Shaping an antibody against UPF0291 protein B5F36_10735

A lone tyrosine sits in a helix of UPF0291 protein B5F36_10735, from Eubacteriales, within a site that mixes hydrophobic and charged side chains. This protein is the target, and the binder is an antibody Fv, a pair of heavy and light variable domains.

Target sequence: MTEEKIRRISQLAQKSRTAAGLTEEEKAEQAALRREYIDAMKQSLKAQLDNTVVIDPDGKPRRLHPRS

Starting design: VH: EVQLVQSGAEVKKPGSSVKVSCKASGGNFFPHMRSWVRQAPGQGLEWMGVILLIAELTDYAQKFQGRVTITADESTSTAYMELSSLRSEDTAVYYCARPASYELPEVFDYWGQGTLVTVSS VL: NFMLTQPHSVSESPGKTVTISCTRSSGSIGNYFIQWYQQRPGSAPTTVIYRNTNRPSGVPDRFSGSIDSSSNSASLTISGLKTEDEADYYCQSFDINTLRFVFGGGTKLTVL

In silico complex, binder last:
């Protein structure tokens, strides 16, 4: 999720609070960007978990999840 | 440098409500999660709920569902937690917390100073 | 719903090593990251380990984190104990799909 897209979500949130509100196209854009934000967060968390190396009590490194 | 400054201590009667504020200074981070965590005297940390403004998401621990409301105002960089139907066991220090990075949403890096809420008759 | 269970207290002498456990009641501990926080009396918690094993800047390398899938637990290990390490320690987990955060019950570390 890029800083540019984060700024765009902020702009849409601010515009939604004005008297004019959002157009139907802007409402669709806002929903899509919010979903993209959540999906990117979930994907990033999963990717980092899949590549996590843990240290066993005996000090030996081990991958938490096997690579497929 | 991010600082979270909370509203002052409150003394409340059973059955009333309390609303605690948490103002962020240093960086306006619309994309960051903000959580509320409480700690009763001599007890452990207890997560109450979270708000993520960028996604218009809130969620609450099941224990507080129906009594807690978490809101935020982006223009003032302030989050709020309101707890209703107060009981003596709600006496606690209430903390707000957030991550340093929106890429690490699960980590509580910045904590407010805490707000003591005392519920007594 | 799941719980994170920690021993109520541990104690050890300065210079020694202590390990604080954090056992997850259901679901695999490997499916979620574990954080560790230190809390001194009268203060807000501070992060000492995040995402199982990482130390924030300023946290001494004598603090380390580990995961044991066979016991479904995480551990915080503090070597070379100092009196300043006397504090309460909490583990914490998060599930992004449900937005649920859970803290362990906390462990009081006494340095004798």
């Amino acid at each position: 999720m890029t800083e540019e897209k984060i700024r765009r979500i902020s702009q849409l949130a601010q515009k939604s609070r004005t008297a004019a509100g959002l157009t139907e196209e802007e409402k669709a854009e806002q929903a899509a960007l919010r979903r993209e934000y959540i999906d990117a967060m979930k994907q990033s968390l999963k990717a980092q978990l899949d590549n996590t190396v843990v240290i066993d009590p005996d000090g030996k490194p081990r991958r938490l999840h096997p690579r497929s | 440098e991010v600082q979270l400054v909370q509203s002052g201590a409150e003394v409340k009667k059973p059955g009333s409500s309390v609303k605690v504020s948490c103002k962020a200074s240093g960086g306006n981070f619309f994309p960051h999660m903000r959580s509320w965590v409480r700690q009763a005297p001599g007890q452990g940390l207890e997560w109450m709920g979270v708000i993520l403004l960028i996604a218009e998401l809130t969620d609450y621990a099941q224990k507080f569902q129906g009594r807690v409301t978490i809101t935020a105002d982006e223009s003032t960089s302030t989050a709020y937690m309101e707890l209703s139907s107060l009981r003596s066991e709600d006496t606690a220090v209430y903390y707000c917390a957030r991550p340093a990075s929106y890429e690490l949403p699960e980590v509580f890096d910045y904590w407010g100073q805490g707000t003591l809420v005392t519920v007594s008759s | 719903n799941f719980m994170l269970t920690q021993p109520h207290s541990v104690s050890e002498s300065p210079g020694k090593t202590v390990t604080i456990s954090c056992t997850r009641s259901s679901g695999s501990i490997g499916n979620y990251f574990i954080q560790w926080y230190q809390q001194r009396p009268g203060s807000a918690p501070t992060t000492v380990i995040y995402r199982n094993t990482n130390r924030p800047s300023g946290v001494p390398d004598r603090f380390s984190g580990s995961i044991d899938s066979s016991s479904n637990s995480a551990s915080l290990t503090i070597s070379g104990l100092k009196t300043e390490d006397e504090a309460d320690y909490y583990c914490q987990s998060f599930d992004i799909n449900t937005l649920r955060f859970v803290f362990g019950g906390g462990t009081k570390l006494t340095v004798l």

Every structure and effect described here is a model's prediction, untested by experiment. Numbering runs sequentially along each chain. Binder residues are marked heavy or light, and unmarked residues belong to the target.

At the start, the heavy chain covers that tyrosine, Tyr37, and helical residues from Glu3 to Met41, while the light chain reaches from Met41 to His65. Each candidate makes one or two swaps in the parent sequence, the best design so far, and replaces it only if predicted to bind better.

Problem 1. What follows from heavy Glu56Leu in CDR-H2 together with light Gly30Ile in CDR-L1?

Solution. The pair is predicted to be neutral, so the parent sequence stays. Heavy Leu56 still rests against Arg34 but lacks the charge for glutamate's salt bridge. Light Ile30 keeps the backbone hydrogen bond to His65 and adds packing against Leu64 and His65. The loss and the gain may cancel.

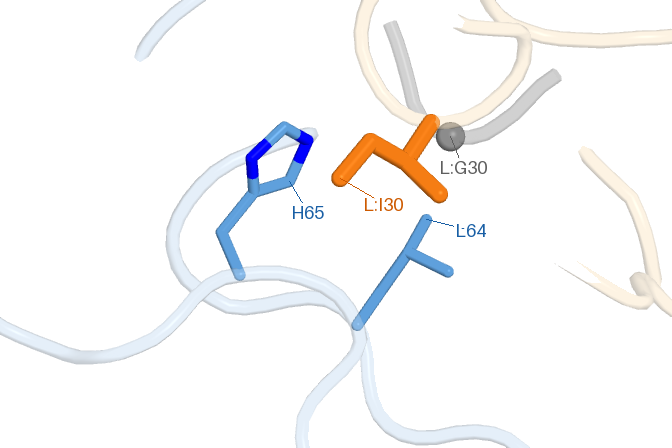
Light Gly30Ile beside Leu64 and His65, with the old side chain in gray, the new in orange and target residues in blue. In every panel, a dashed line is a polar contact in that particular model; the description keeps to bonds found in a majority of the models.

Problem 2. How do larger aromatics fare, with heavy Phe30Trp in CDR-H1 and heavy Ile54Tyr in CDR-H2?

Solution. Predicted affinity is lower. In the parent sequence, heavy Phe30 lies against Ile9, Ser10 and Ala13, and heavy Ile54 against Ile6, Ile9 and Tyr37. The candidate cannot be placed reliably on the target, so crowding by the bigger side chains is only a guess.

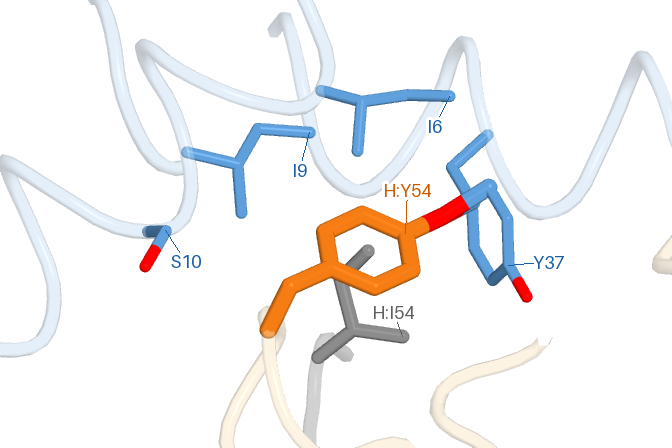
Heavy Ile54Tyr with target Ile6, Ile9, Ser10 and Tyr37.

Problem 3. What happens with light Tyr32Met in CDR-L1 and light Ile96Asp in CDR-L3?

Solution. These swaps are expected to hurt binding. Light Tyr32 only grazes Leu49, whereas light Ile96 nestles against Met41, Lys42 and Leu45. The new arrangement is uncertain, but burying a carboxylate beside methionine and leucine would plausibly be costly.

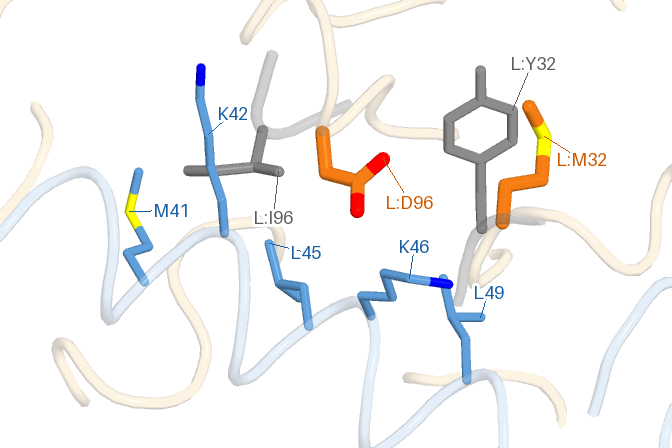
Light Ile96Asp and light Tyr32Met with target Met41, Lys42, Leu45, Lys46 and Leu49.

Problem 4. What is the effect of light Phe33Pro in CDR-L1 with light Arg51Lys in CDR-L2?

Solution. The combination is predicted to destabilize the complex. In the parent sequence, light Phe33 covers Leu45, Gln48 and Leu49, and light Arg51 hydrogen-bonds to Gln48. Proline probably cannot replace the ring's broad surface and may distort the loop, though there is no dependable structure to check.

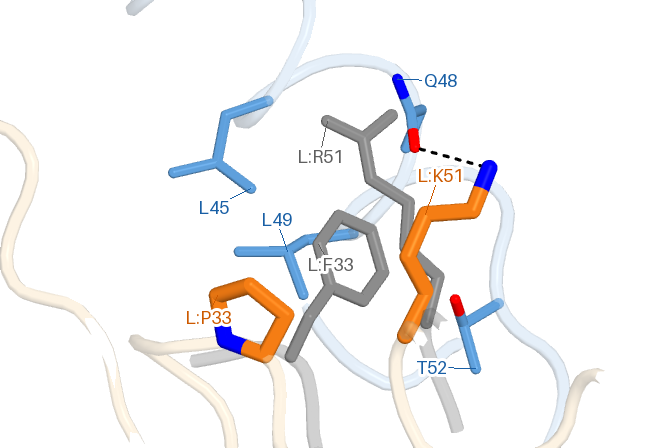
Light Phe33Pro and light Arg51Lys with target Leu45, Gln48, Leu49 and Thr52.

Problem 5. How does a candidate with heavy Pro31Tyr in CDR-H1 and light Asn31Ser in CDR-L1 compare?

Solution. Predicted affinity is higher, and both swaps enter the parent sequence. Heavy Tyr31 keeps proline's contact with Ile6 but gives up its packing and backbone hydrogen bond with Tyr37. Heavy Ile54 and heavy Tyr102 also leave Ile6, while light residue 31 skims Leu49 and His65 as before. These contacts do not explain the gain.

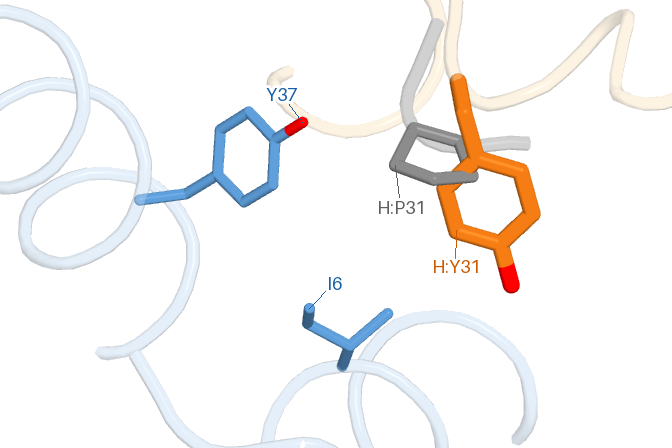
Heavy Pro31Tyr with target Ile6 and Tyr37.

Problem 6. What comes of heavy Ala55Phe in CDR-H2 plus heavy Pro105Ile in CDR-H3?

Solution. The pair is predicted to be strongly deleterious. Beforehand, heavy Ala55 sits against Ile38 and heavy Pro105 against Met41; afterward, no trustworthy placement emerges. A phenyl ring may not fit where a methyl group does, and losing proline may loosen CDR-H3, but the effects cannot be separated.

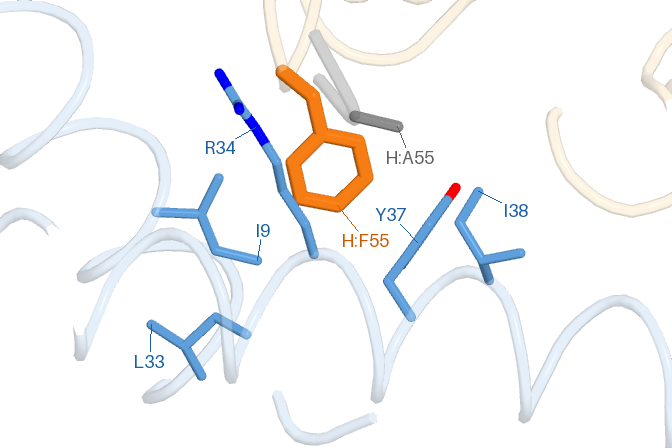
Heavy Ala55Phe with target Ile9, Leu33, Arg34, Tyr37 and Ile38.

Problem 7. What if the swaps are light Phe33Val and light Arg51Met?

Solution. They are predicted to impair binding. Light Val33 merely brushes Leu49, where phenylalanine spans Leu45, Gln48 and Leu49. Light Met51 makes fuller contact with Gln48 than arginine does in this parent sequence, and heavy Pro105 picks up Leu45, but these additions apparently cannot make up for the ring.

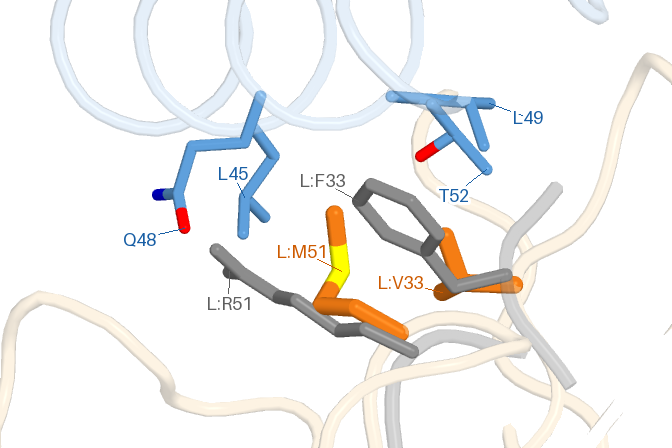
Light Phe33Val and light Arg51Met with target Leu45, Gln48, Leu49 and Thr52.

Problem 8. What do light Gly30Thr in CDR-L1 and light Asn97Asp in CDR-L3 do together?

Solution. They are predicted to stabilize the complex and are carried forward. Light Thr30 retains the backbone hydrogen bond to His65 and adds contact with Leu64. Light residue 97 goes from a faint touch on Lys42 to a backbone hydrogen bond with it and a salt bridge to Lys46. The added packing, the charge pairing or both could be responsible.

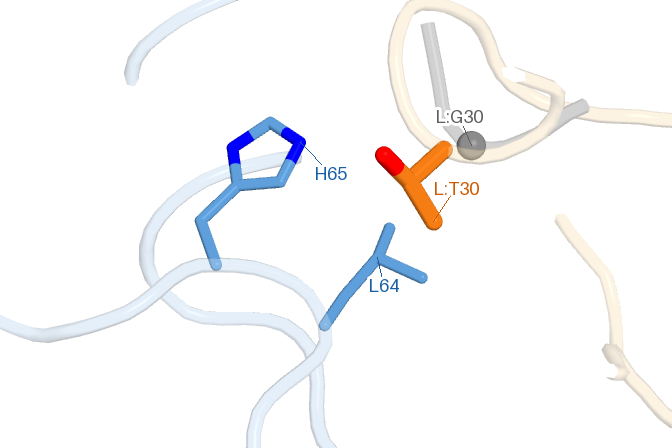
Light Gly30Thr with target Leu64 and His65.

Problem 9. How does the design respond to heavy Phe30Leu and light Tyr32Phe?

Solution. Predicted affinity is much lower. Heavy Leu30 holds Ser10 but loses Ile9 and Ala13, while light residue 32 remains marginal at Leu49. Elsewhere, light Leu99 leaves Lys42, and heavy Glu56 gains a salt bridge to Arg17. Losing the flat ring against the helix is a likely cause, though it is not isolated.

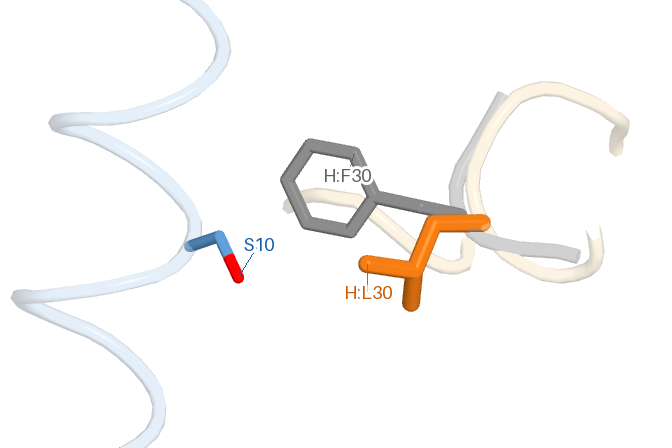
Heavy Phe30Leu near target Ser10, with the old binder overlaid on the new pose.

Problem 10. What results from heavy Tyr31Ile in CDR-H1 and heavy Leu57Thr in CDR-H2?

Solution. The swaps are predicted to be deleterious. Heavy residue 31 trades packing on Ile6 for a backbone hydrogen bond to Tyr37, and heavy residue 57 scarcely meets Ile38 either way. Heavy Leu52 gains Tyr37, but light Asp97 loses its hydrogen bond to Lys42, and light Leu99 leaves Ile38 and Lys42. The cost may therefore be spread over both chains.

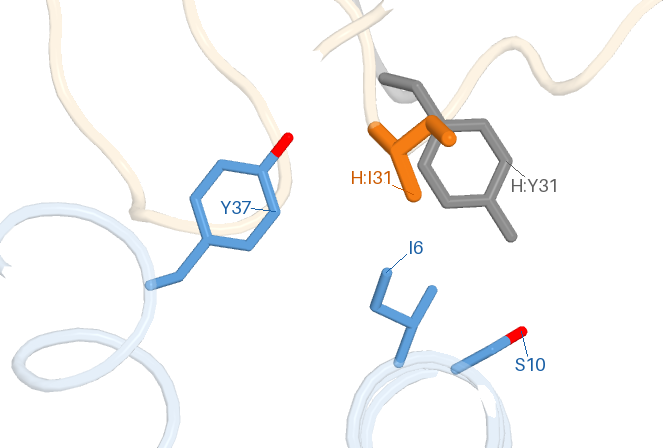
Heavy Tyr31Ile with target Ile6, Ser10 and Tyr37.

Problem 11. Where does heavy Tyr31Phe with light Phe33Ile lead?

Solution. This pairing is expected to hurt binding. Heavy Phe31 still meets Ile6, while light Ile33 keeps Leu45 and Leu49 but drops Gln48 and Thr52. Light Thr30 also loses its hydrogen bond to His65. New contacts appear, including hydrogen bonds from light Asn52 to target Thr52 and between the backbones of light Ile67 and target Ile55, yet they seem not to compensate.

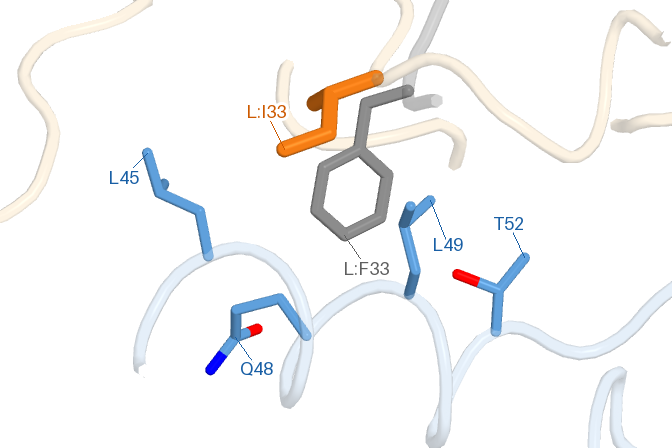
Light Phe33Ile with target Leu45, Gln48, Leu49 and Thr52.

Problem 12. What does heavy Glu56Asp in CDR-H2 do alone?

Solution. It is predicted to improve binding and joins the parent sequence. Both acids lie against Arg34 and form a salt bridge with it, and a hydrogen bond from light Ser69 to Arg62 disappears. The gain belongs to this swap, although the contacts do not account for it. Perhaps the shorter side chain gives up less freedom on pairing.

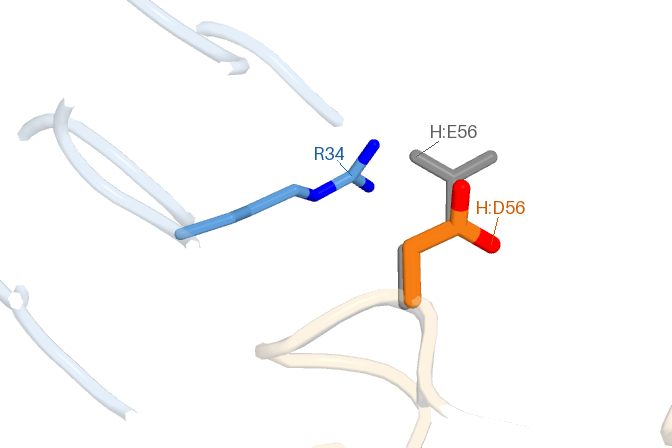
Heavy Glu56Asp with target Arg34.

Problem 13. What about heavy Glu106Asp in CDR-H3, accompanied by light Tyr32His?

Solution. Predicted affinity is about the same, and neither swap is kept. Before and after, heavy residue 106 hardly reaches Leu45 and light residue 32 hardly reaches Leu49, which may be why little changes. Heavy Ile54 gains a backbone hydrogen bond to Arg34 without evident net benefit.

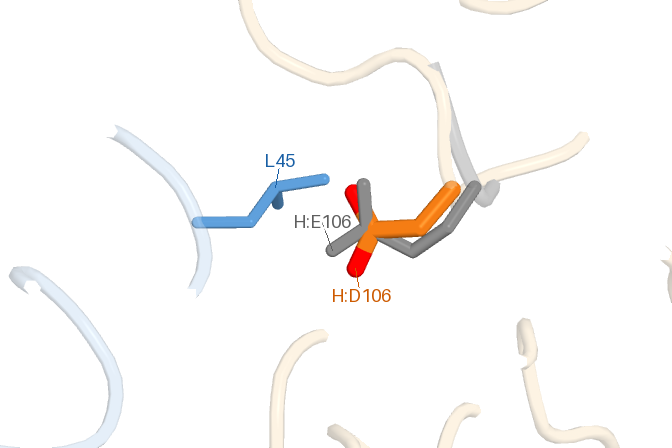
Heavy Glu106Asp with target Leu45.

Problem 14. How do heavy Phe30Leu and heavy Met33Val, both in CDR-H1, turn out?

Solution. Together they are predicted to destabilize the complex. Heavy Leu30 again keeps only Ser10, and the shorter heavy Val33 loses methionine's contact with Met41. Backbone hydrogen bonds from light Ile67 to Arg62 and light Asp97 to Lys42 also go. These losses seem to outweigh new packing of heavy Leu52 on Tyr37 and heavy Leu57 on Ile38.

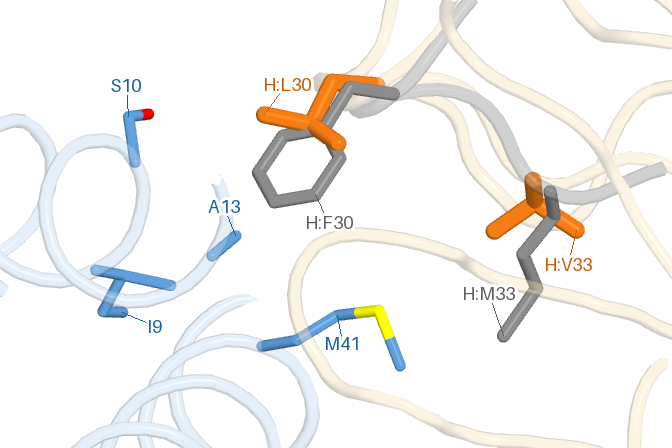
Heavy Phe30Leu and heavy Met33Val with target Ile9, Ser10, Ala13 and Met41.

Problem 15. What is the outcome of heavy Tyr102Arg in CDR-H3 with light Tyr32Asp?

Solution. The swaps are predicted to be beneficial, making this the parent sequence. Heavy Tyr102 has no lasting target contact by this stage, whereas arginine forms a salt bridge with Glu3 and leans on Ile6. Light Asp32 stays at the fringe of Leu49, and light Arg51 loses a hydrogen bond to Gln48. The long, positive arginine looks the likelier contributor, but it is not tried alone.

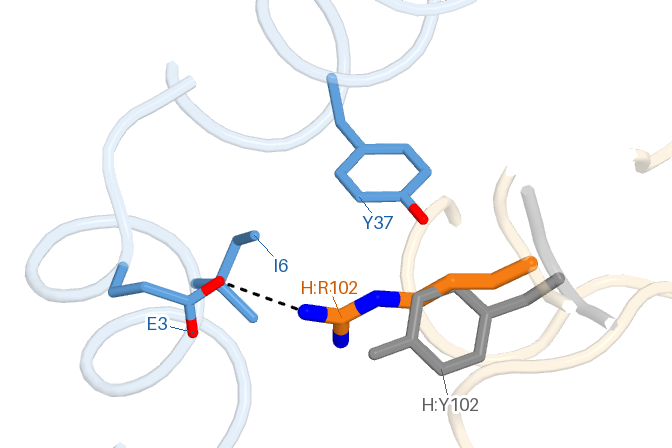
Heavy Tyr102Arg with target Glu3, Ile6 and Tyr37.

Problem 16. What follows from heavy Arg34His in CDR-H1 and heavy Asp109Ala in CDR-H3?

Solution. The predicted effect is neutral, leaving the parent sequence in place. Neither position steadily touches the target with either side chain, which fits the result. Heavy Pro105 gains contact with Leu45, to no clear advantage.

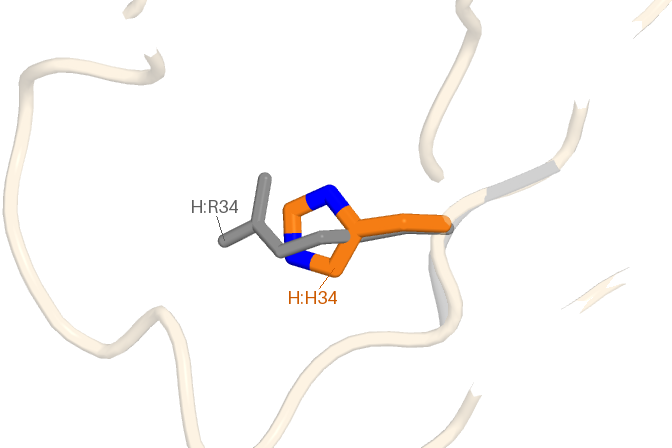
Heavy Arg34His, with no target residue near enough to be drawn.

Problem 17. How does heavy Ala55Glu fare alongside light Leu99Val in CDR-L3?

Solution. This candidate is expected to hurt binding severely. In the parent sequence, heavy Ala55 meets Ile38, and light Leu99 spans Ile38, Met41 and Lys42. The new complex is too uncertain to read. As with phenylalanine earlier, heavy position 55 may lack room, though valine's shorter reach could also matter.

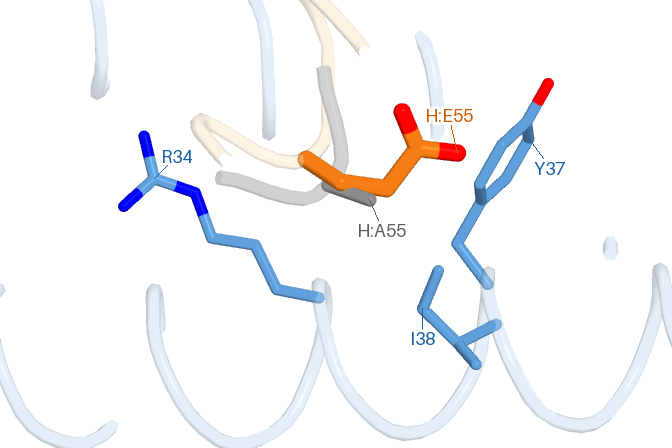
Heavy Ala55Glu with target Arg34, Tyr37 and Ile38.

Problem 18. What happens with heavy Tyr31Trp and light Leu99Tyr?

Solution. Predicted affinity is lower, so the parent sequence stands. Heavy Trp31 preserves the Ile6 contact, while light Tyr99 holds Ile38 and Lys42 but loses Met41. Light Ile96 leaves Lys46, and the backbone hydrogen bonds from light Asp97 to Lys42 and light Ile67 to Arg62 vanish. The bulkier tyrosine may unsettle CDR-L3.

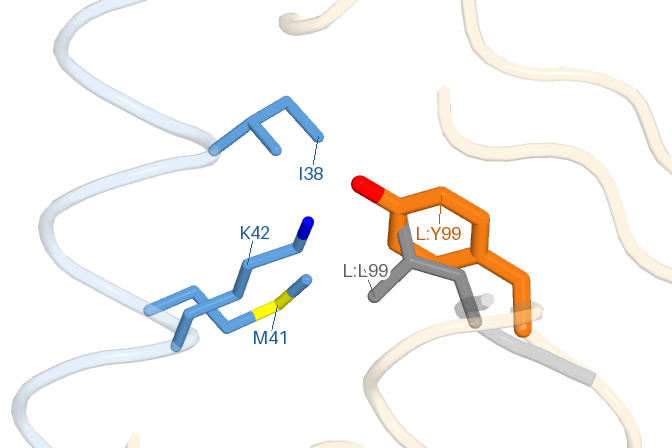
Light Leu99Tyr with target Ile38, Met41 and Lys42.

The best design is the candidate from Problem 15, with a predicted affinity far higher than the start's and a confidently modelled interface. It carries heavy Pro31Tyr, heavy Glu56Asp and heavy Tyr102Arg, with light Gly30Thr, light Asn31Ser, light Tyr32Asp and light Asn97Asp.

Final design: VH: EVQLVQSGAEVKKPGSSVKVSCKASGGNFFYHMRSWVRQAPGQGLEWMGVILLIADLTDYAQKFQGRVTITADESTSTAYMELSSLRSEDTAVYYCARPASRELPEVFDYWGQGTLVTVSS VL: NFMLTQPHSVSESPGKTVTISCTRSSGSITSDFIQWYQQRPGSAPTTVIYRNTNRPSGVPDRFSGSIDSSSNSASLTISGLKTEDEADYYCQSFDIDTLRFVFGGGTKLTVL

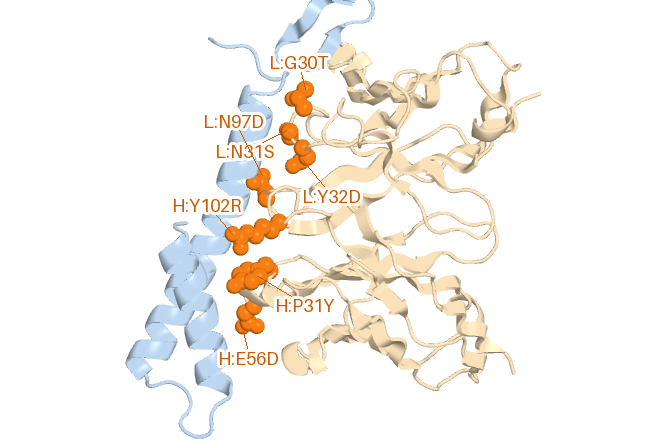
The whole final complex, with the target in pale blue, the binder in pale orange and side chains that differ from the start as orange spheres.

Against this target, the predictions favor aromatic rings on the helices: heavy Phe30 over Ile9, Ser10 and Ala13, heavy Tyr31 on Ile6, and light Phe33 across Leu45, Gln48 and Leu49. From Tyr37 to Leu45 they favor closely fitted nonpolar side chains, namely heavy Met33, heavy Ile54, a small heavy Ala55, heavy Pro105, light Ile96 and light Leu99.

Around that core they favor complementary charges, with heavy Asp56 at Arg34, light Asp97 at Lys46 and heavy Arg102 at Glu3, alongside the unvaried heavy Glu74 at Arg17. Light Thr30 supplies a compact contact with Leu64 and a backbone hydrogen bond to His65.

The predictions argue against replacing either of those phenylalanines, enlarging heavy Ala55, putting charge at light position 96 or resizing light Leu99. Only heavy Glu56Asp is tried in isolation, so the other preferences are inferences from paired swaps and modelled contacts.